# Side-chain changes in a nanobody against an ABM domain-containing protein

The target is an ABM domain-containing protein from Spirochaetota.

Target sequence: MYVIIVDIIVKDGFEDRYRDAVMIHARTCLSLEESCLRFDVLQAPGDARRFTLCEAYPDEATFMNVHRKTAHFERYLETTTAWVQSKDARTFTRLYPED

Starting nanobody, numbered sequentially along the chain: QVQLQESGGGLVQAGGSLRLSCAAAGRTDSILMMGWFRQAPGKEREFVGTMFFRSGSTYYADSVKGRFIISRDNAKNTVYLQMNSLKPEDTAVYYCAAFDLDTLTGTYYDYWGQGTQVTVSS

Computed backbone of the complex, before any changes:
């Protein structure tokens, strides 16, 4: 199982817009991508600008060649890129639970 | 695998115009978007604008909206920044950046140019 943890800080004043857009994106991924196995949207309780996404896919090739190449991934980028101050993504192999 | 080279910087009077170019070389087939950033002395690098290659949609920072226009040569992997009605506060090093679908660096822009200086005199 391939896991992606994405830390995002939005620009001041875009917290609500980003939250709404990323929640739509998460629902779209889970609905339209058979291989999107998890998509959690988390917001820091003490910092409305700070979000963390936890996503899971069968493997890296599926993430890179299917998920990132969907029309809704491009729409999410078009909607949100100008609102984001920073993004940092880290990738993992899930060791437990096993697949 | 992608090299970006900016050109077209220089000295221009306030109210003038300048066009920057960013040429992409290497494996460019999977570039989804290219954008422009700038950094003035003693300031953080700031977003100027970006263009998405499939839709042609452009997005700009409020400080440059209506004055700057991003365009692309469809026959080349070159993106332009047309800067009109320039102000002294537009003085900065301008950077080109690219988001590549086949590269994962963890950030939105995977490749960066070396920068080109724009100086707007009063």
């Amino acid at each position: 199982m391939y896991v992606i943890i994405v830390d995002i800080i939005v620009k001041d004043g875009f917290e609500d817009r980003y939250r709404d857009a990323v929640m739509i994106h998460a629902r779209t991924c889970l609905s339209l991508e058979e291989s999107c196995l998890r998509f959690d949207v988390l917001q820091a309780p003490g910092d409305a600008r700070r979000f963390t996404l936890c996503e899971a896919y069968p493997d890296e090739a599926t993430f890179m060649n299917v998920h990132r190449k969907t029309a809704h991934f491009e729409r999410y980028l078009e909607t949100t890129t100008a609102w984001v101050q920073s993004k940092d993504a880290r990738t993992f192999t899930r060791l437990y639970p096993e697949d | 695998q992608v090299q970006l080279q900016e050109s077209g910087g220089g000295l221009v009077q306030a109210g003038g115009s300048l066009r920057l170019s960013c040429a992409a070389a290497g494996r460019t087939d999977s570039i989804l978007m290219m954008g422009w950033f700038r950094q003035a002395p003693g300031k953080e690098r700031e977003f100027v604008g970006t263009m998405f290659f499939r839709s042609g949609s452009t997005y700009y920072a409020d400080s440059v909206k209506g004055r700057f226009i991003i365009s692309r040569d469809n026959a080349k992997n070159t993106v332009y920044l047309q800067m009109n009605s320039l102000k002294p506060e537009d003085t900065a090093v301008y950077y080109c950046a690219a988001f590549d679908l086949d590269t994962l660096t963890g950030t939105y822009y995977d490749y960066w140019g070396q920068g080109t200086q724009v100086t707007v005199s009063s």

All structures and effects on binding described here are a prediction model's presumably reasonable guesses, and none was measured.

## Candidate 1: D102T

D102T, in the nanobody's CDR3, ranked far worse than the starting design. D102 had formed a salt bridge with K69 on a target helix, and with threonine the model found no reliable binding pose. Losing the negative charge opposite that lysine was a plausible cause. The starting design remained the parent, the best design so far and the base for the next change.

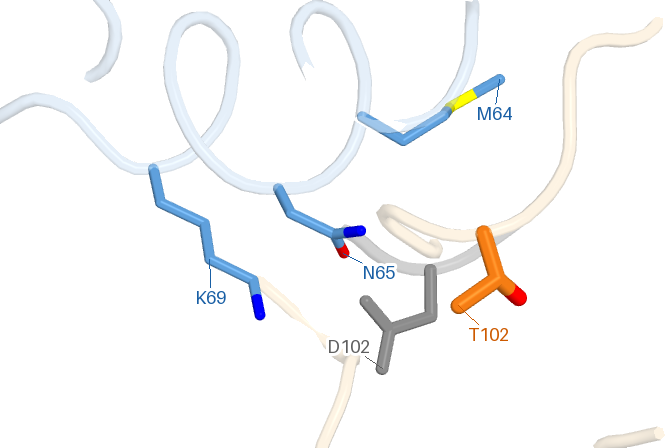
D102T beside target M64, N65 and K69, with the old side chain in gray, the new one in orange and target residues in blue. The close-ups each come from a single predicted structure, whose polar contacts are dashed; some don't hold up in repeat predictions, and the text doesn't count them.

## Candidate 2: T103F/G106D

The calculation strongly disfavored T103F/G106D in CDR3, and the pair was dropped. Both positions had used their backbones to make hydrogen bonds, T103 to target R68 and G106 to the backbone of target A89. The candidate could not be placed with confidence. A bulky ring or the loss of glycine's flexibility might have distorted the loop, but the two effects could not be separated.

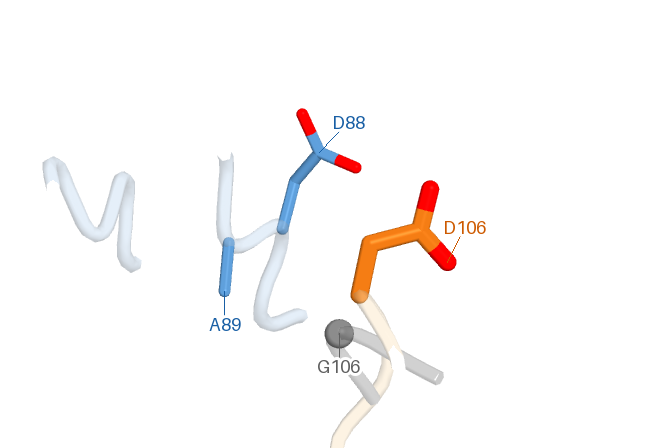
G106D with target D88 and A89.

## Candidate 3: D102F

Predicted affinity was much lower with D102F, and the parent stayed. Like threonine, phenylalanine could not preserve the CDR3 salt bridge to target K69, and the pose again became uncertain. Similar results from a small polar residue and a large aromatic one suggested that charge mattered more than size here.

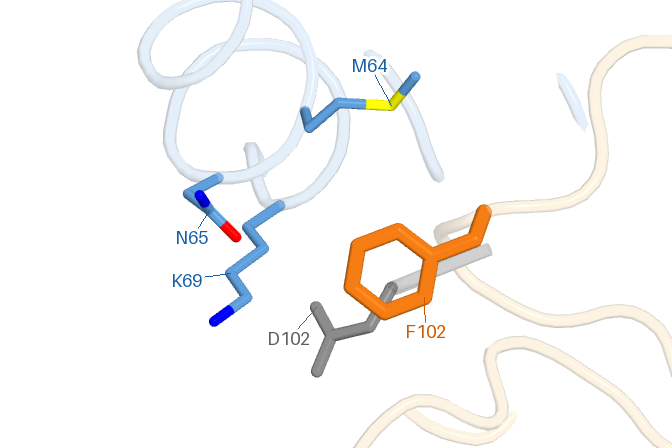
D102F with target M64, N65 and K69.

## Candidate 4: F99E

F99E, in CDR3, was expected to hurt binding and was not kept. The phenylalanine had rested against target R68, F73 and L77, whereas glutamate made a salt bridge with R68. Nanobody framework residue F47 reached target A82, but T103 lost its backbone bond to target R68 and L104 lost contact with target F63. The new charge pair apparently could not repay the lost hydrophobic packing and loosened loop.

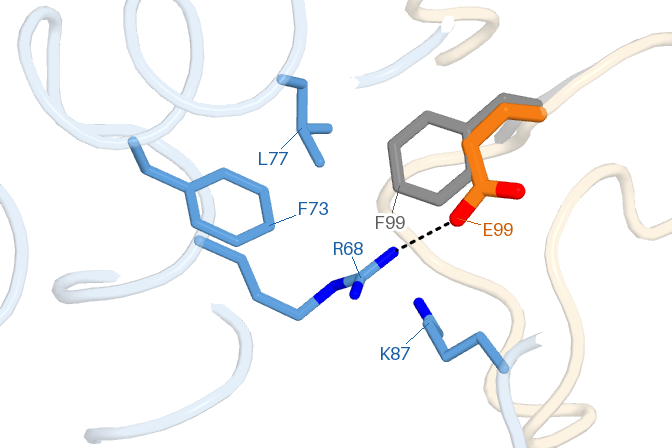
F99E with target R68, F73, L77 and K87.

## Candidate 5: L104F

L104F, also in CDR3, ranked better and became the parent. Leucine had touched F63 and M64 on a target helix. Phenylalanine kept those contacts and extended to A89 and T91 on a target strand. The larger ring probably filled the mostly nonpolar space between helix and strand more completely, outweighing the loss of nanobody L101's packing against target R68.

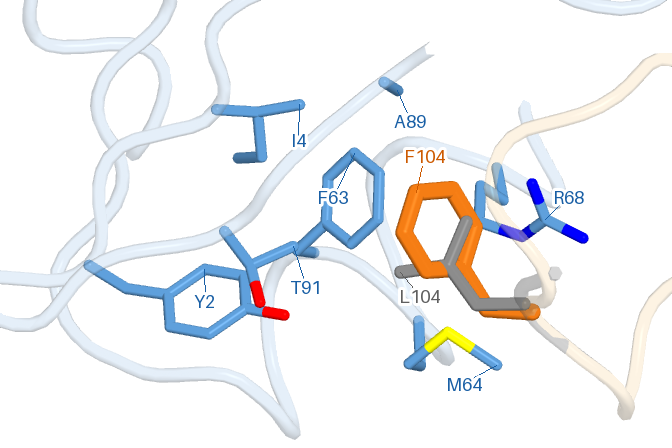
L104F with target Y2, I4, F63, M64, R68, A89 and T91.

## Candidate 6: F99Y/G106Y

Predicted affinity fell sharply with F99Y/G106Y, so neither CDR3 change was carried forward. In the parent, F99 lay against target F73 and L77, and G106 paired its backbone with that of target A89. No dependable pose emerged for the candidate. A hydroxyl in a hydrophobic patch or a ring in place of glycine could each have been responsible.

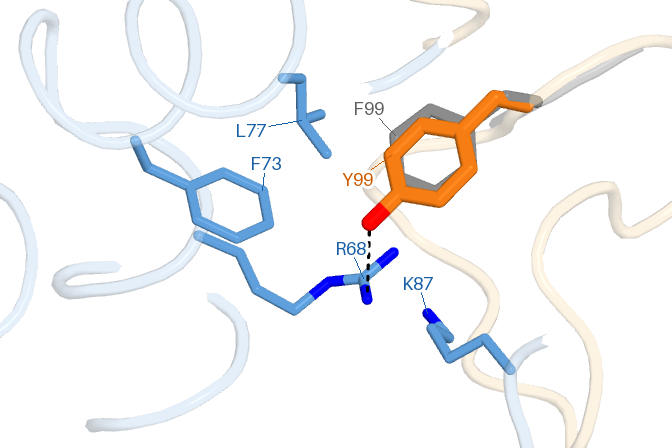
F99Y with target R68, F73, L77 and K87.

## Candidate 7: Y59I/D102M

Y59I in CDR2 together with D102M in CDR3 was disfavored by the calculation and set aside. Isoleucine still leaned on target E78, as tyrosine had, and nanobody F47 gained contact with target A82. Methionine, however, only grazed target M64, N65 and K69, with no salt bridge. That fitted the earlier results at position 102, although Y59I may have contributed.

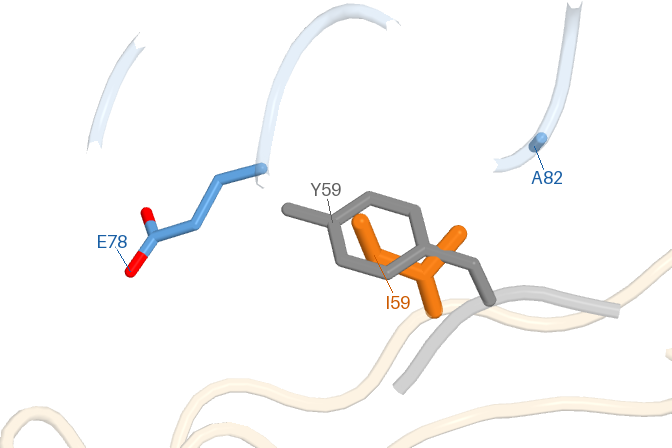
Y59I with target E78 and A82.

## Candidate 8: Y109R

Y109R, in CDR3, ranked far below the parent and was discarded. The tyrosine had only brushed target T81, yet arginine left the model without a trustworthy pose. The contacts did not explain so large an effect; perhaps the ring helped support the loop itself.

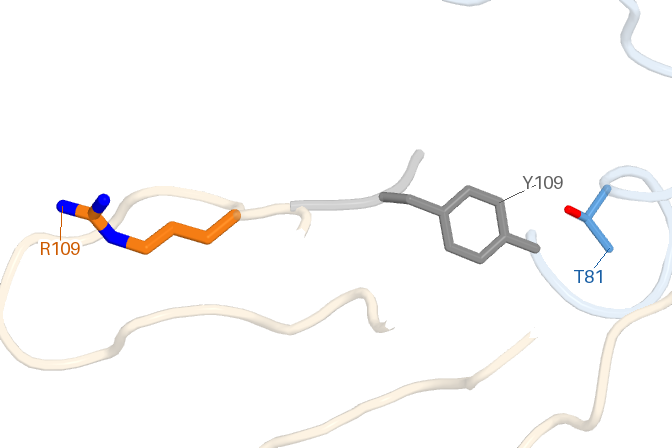
Y109R near target T81, with the variant laid onto the parent's pose.

## Candidate 9: T107K

Predicted affinity was higher with T107K in CDR3, which joined L104F in the new parent. Threonine had made only glancing contact with target K87. The longer, positively charged lysine lay along D88 on the target strand and formed a salt bridge with it, while nanobody Y59 gained contact with target T81. The charge pairing offered a possible reason for the gain.

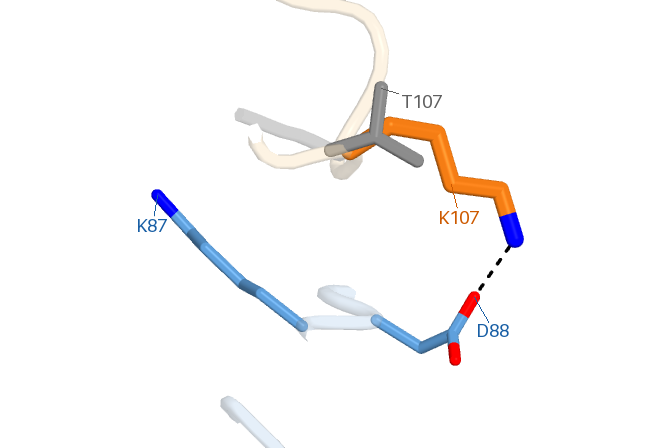
T107K with target K87 and D88.

## Candidate 10: F52I

F52I, in CDR2, was expected to hurt binding badly and was not retained. The ring had covered L77, E78 and T81 on a target helix, while isoleucine reached only E78. Nanobody S55 also lost its hydrogen bond to that glutamate. New hydrogen bonds from nanobody Y108 to target T80 and the backbones of L77 and T81 did not compensate, suggesting that the ring's broad nonpolar contact was worth more.

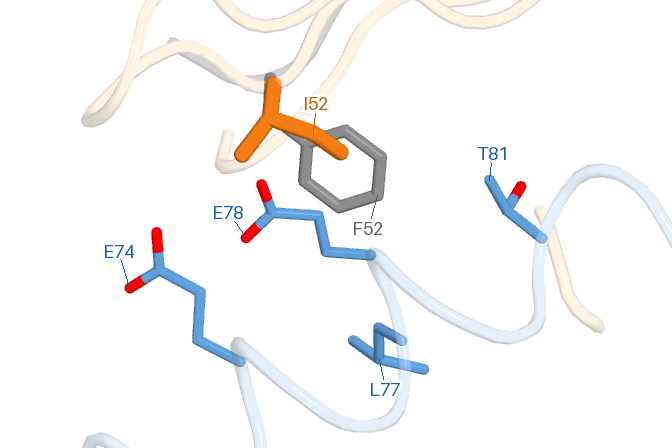
F52I with target E74, L77, E78 and T81.

## Candidate 11: R54F/D100N

The calculation came out heavily against R54F/D100N, leaving the parent in place. R54 in CDR2 had packed against target E74 and formed a salt bridge with it, and D100 in CDR3 had made a backbone hydrogen bond to target R68. The candidate's pose was unreliable. Phenylalanine cannot pair with glutamate, and asparagine might have altered the loop's shape, but neither change was tested alone.

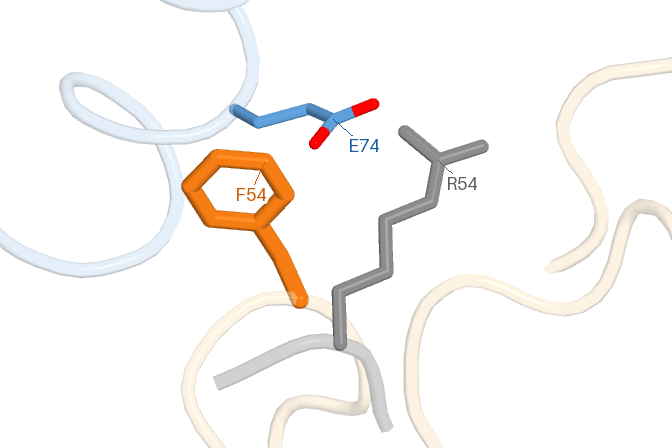
R54F with target E74.

## Candidate 12: Y108L

Y108L, in CDR3, left predicted affinity about the same, and the parent was kept. Leucine held on to target V84 and K87 but gave up tyrosine's hydrogen bond and packing with target T81. Nanobody F52 and Y59 also lost T81, and K107 stopped packing against target D88. In exchange, nanobody M33 reached T81, S57 bonded to target E78 and L101 met target F73. These shifts seemed to cancel out.

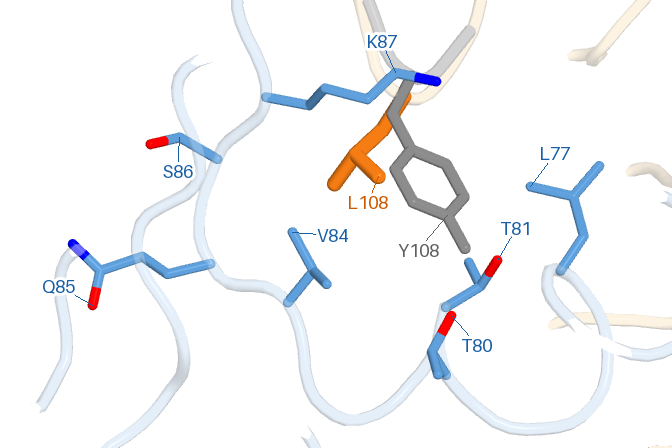
Y108L with target L77, T80, T81, V84, Q85, S86 and K87.

## Candidate 13: L32Y/K107W

L32Y in CDR1 with K107W in CDR3 ranked much worse, and both were dropped. Tyrosine kept leucine's contact with target E74 and added L77. Tryptophan lay against target S86 and K87, giving up the salt bridge to D88. Nanobody F99 and F104 gained target R68, but F52 and Y59 lost target T81, and Y59 lost its hydrogen bond to target E78. Either large ring might have pushed CDR2 out of position.

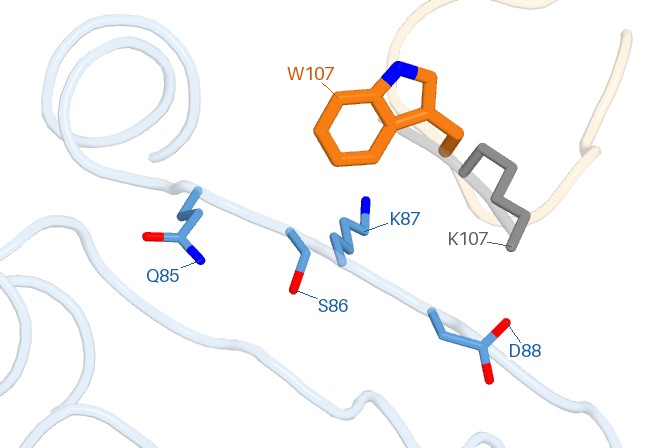
K107W with target Q85, S86, K87 and D88.

## Candidate 14: F52Y

F52Y, in CDR2, lowered predicted affinity steeply and was not adopted. Like isoleucine, tyrosine kept target E78 but lost L77 and T81. Nanobody S57 replaced Y59 as a hydrogen-bond partner of E78, Y59 shifted from target T81 to A82, and K107 lost its packing against target D88. Since only a hydroxyl had been added, the site appeared sensitive to both shape and polarity.

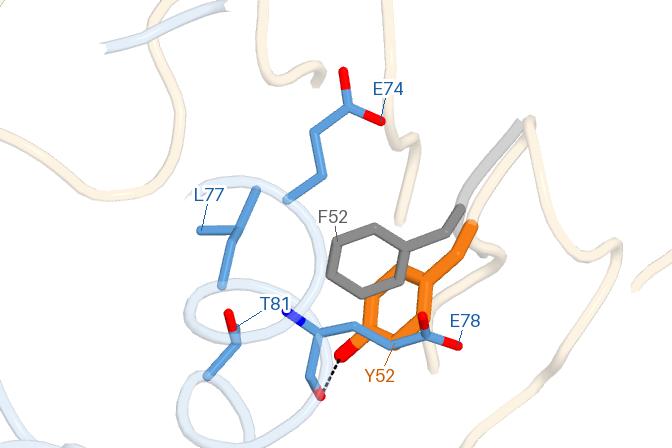
F52Y with target E74, L77, E78 and T81.

## Candidate 15: K107G

K107G, in CDR3, ranked about level with the parent, so lysine stayed. Glycine lost both the packing and the salt bridge with target D88 and scarcely reached target K87. The salt bridge was therefore dispensable, which cast doubt on it as the whole explanation for T107K. Lysine and glycine might both suit the loop's shape better than branched threonine.

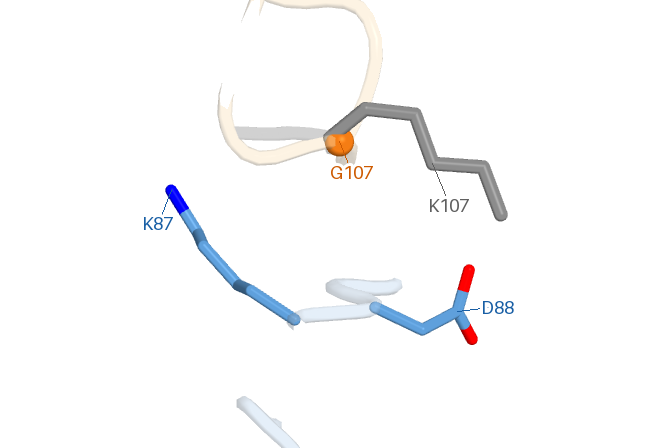
K107G with target K87 and D88.

## Candidate 16: M33D/Y108L

M33D in CDR1 with Y108L in CDR3 was favored by the calculation and became the parent. Neither residue at position 33 touched the target consistently, and L108 again kept target V84 and K87 while releasing T81. Nanobody Y109 gained T81 as F52 and Y59 lost it, and L101 moved from target K69 to F73. Because Y108L alone had been neutral on the same parent, M33D seemed to supply the gain, at least alongside leucine. The contacts did not reveal how.

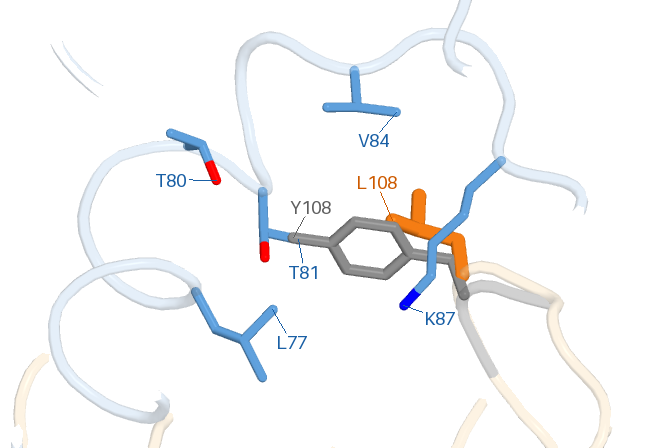
Y108L with target L77, T80, T81, V84 and K87.

## Candidate 17: F52H/K107W

F52H in CDR2 with K107W in CDR3 was expected to hurt greatly and was not taken further. In the parent, F52 rested on target L77 and E78, and K107 paired with target D88. The model could not settle on a convincing pose. A smaller, polar ring probably suited position 52 poorly, but K107W had also appeared in an earlier disfavored pair, so the cause remained open.

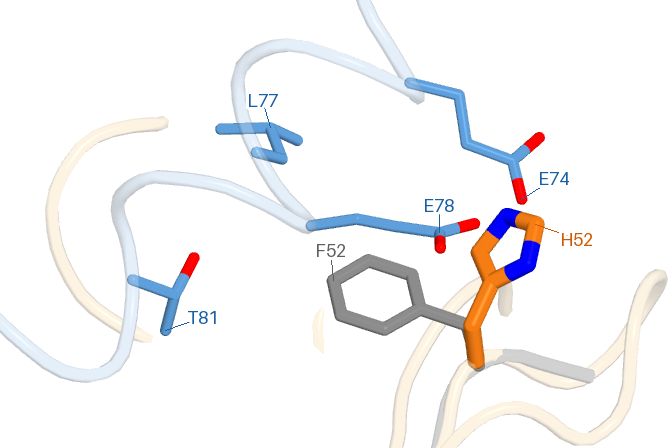
F52H near target E74, L77, E78 and T81, with the variant laid onto the parent's pose.

## Candidate 18: Y59K

The calculation was essentially indifferent to Y59K in CDR2, and tyrosine was retained. Lysine still lay against target E78 but lacked tyrosine's hydrogen bond and formed no salt bridge, despite its opposite charge. That hydrogen bond appeared to be optional.

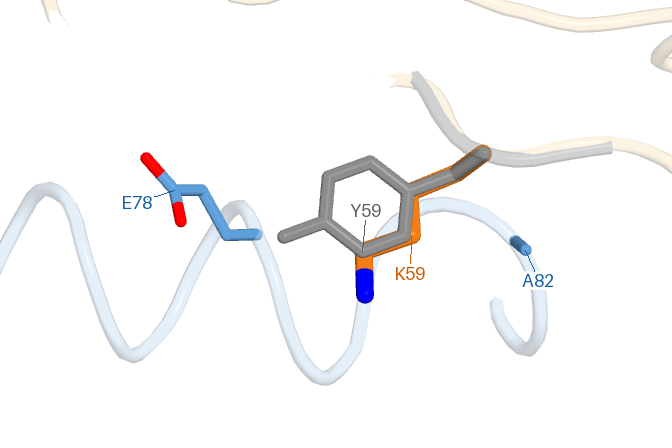
Y59K with target E78 and A82.

## The final design

The best design was candidate 16, carrying M33D/L104F/T107K/Y108L. It ranked far better than the starting nanobody, and its interface was predicted with confidence.

Final sequence: QVQLQESGGGLVQAGGSLRLSCAAAGRTDSILDMGWFRQAPGKEREFVGTMFFRSGSTYYADSVKGRFIISRDNAKNTVYLQMNSLKPEDTAVYYCAAFDLDTFTGKLYDYWGQGTQVTVSS

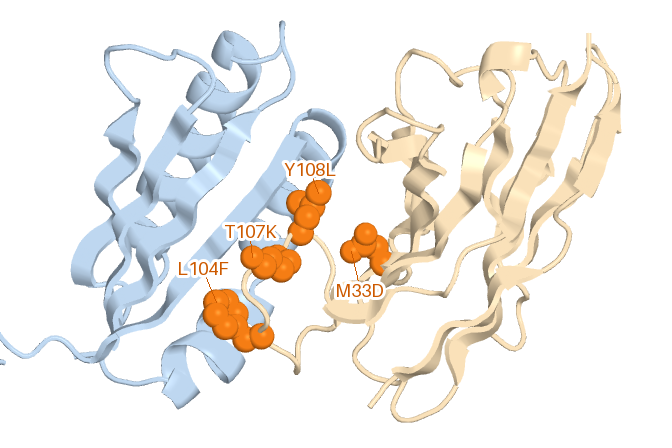
The final complex, with the target in pale blue, the nanobody in pale orange and the side chains that differ from the start as orange spheres.

## What this target wants from a binder

The predictions favored an interface carried by phenylalanines: nanobody F52 against target L77 and E78, F99 against target F73 and L77, and F104 between target F63 and M64 on one side and A89 and T91 on the other. They also favored aspartate at nanobody position 102, opposite target K69.

The modelled CDR3 was anchored by backbone hydrogen bonds from D100, L101 and T103 to target R68, and from G106 to target A89. In CDR2, R54 met target E74 and S55 bonded to target E78. Candidates that altered nanobody positions 54, 100, 103 or 106 ranked far worse, though always with a second change.

The calculation allowed more freedom elsewhere on the nanobody: lysine or glycine at 107, tyrosine or leucine at 108 against target V84 and K87, and tyrosine or lysine at 59. It favored aspartate at 33 alongside L108, despite no lasting target contact.

The changes to avoid, by these predictions, were replacing F52, even with tyrosine, trading the ring at 99 for a negative charge, removing the charge at 102, and putting arginine at 109. Tryptophan at 107 was suspect but never tested alone.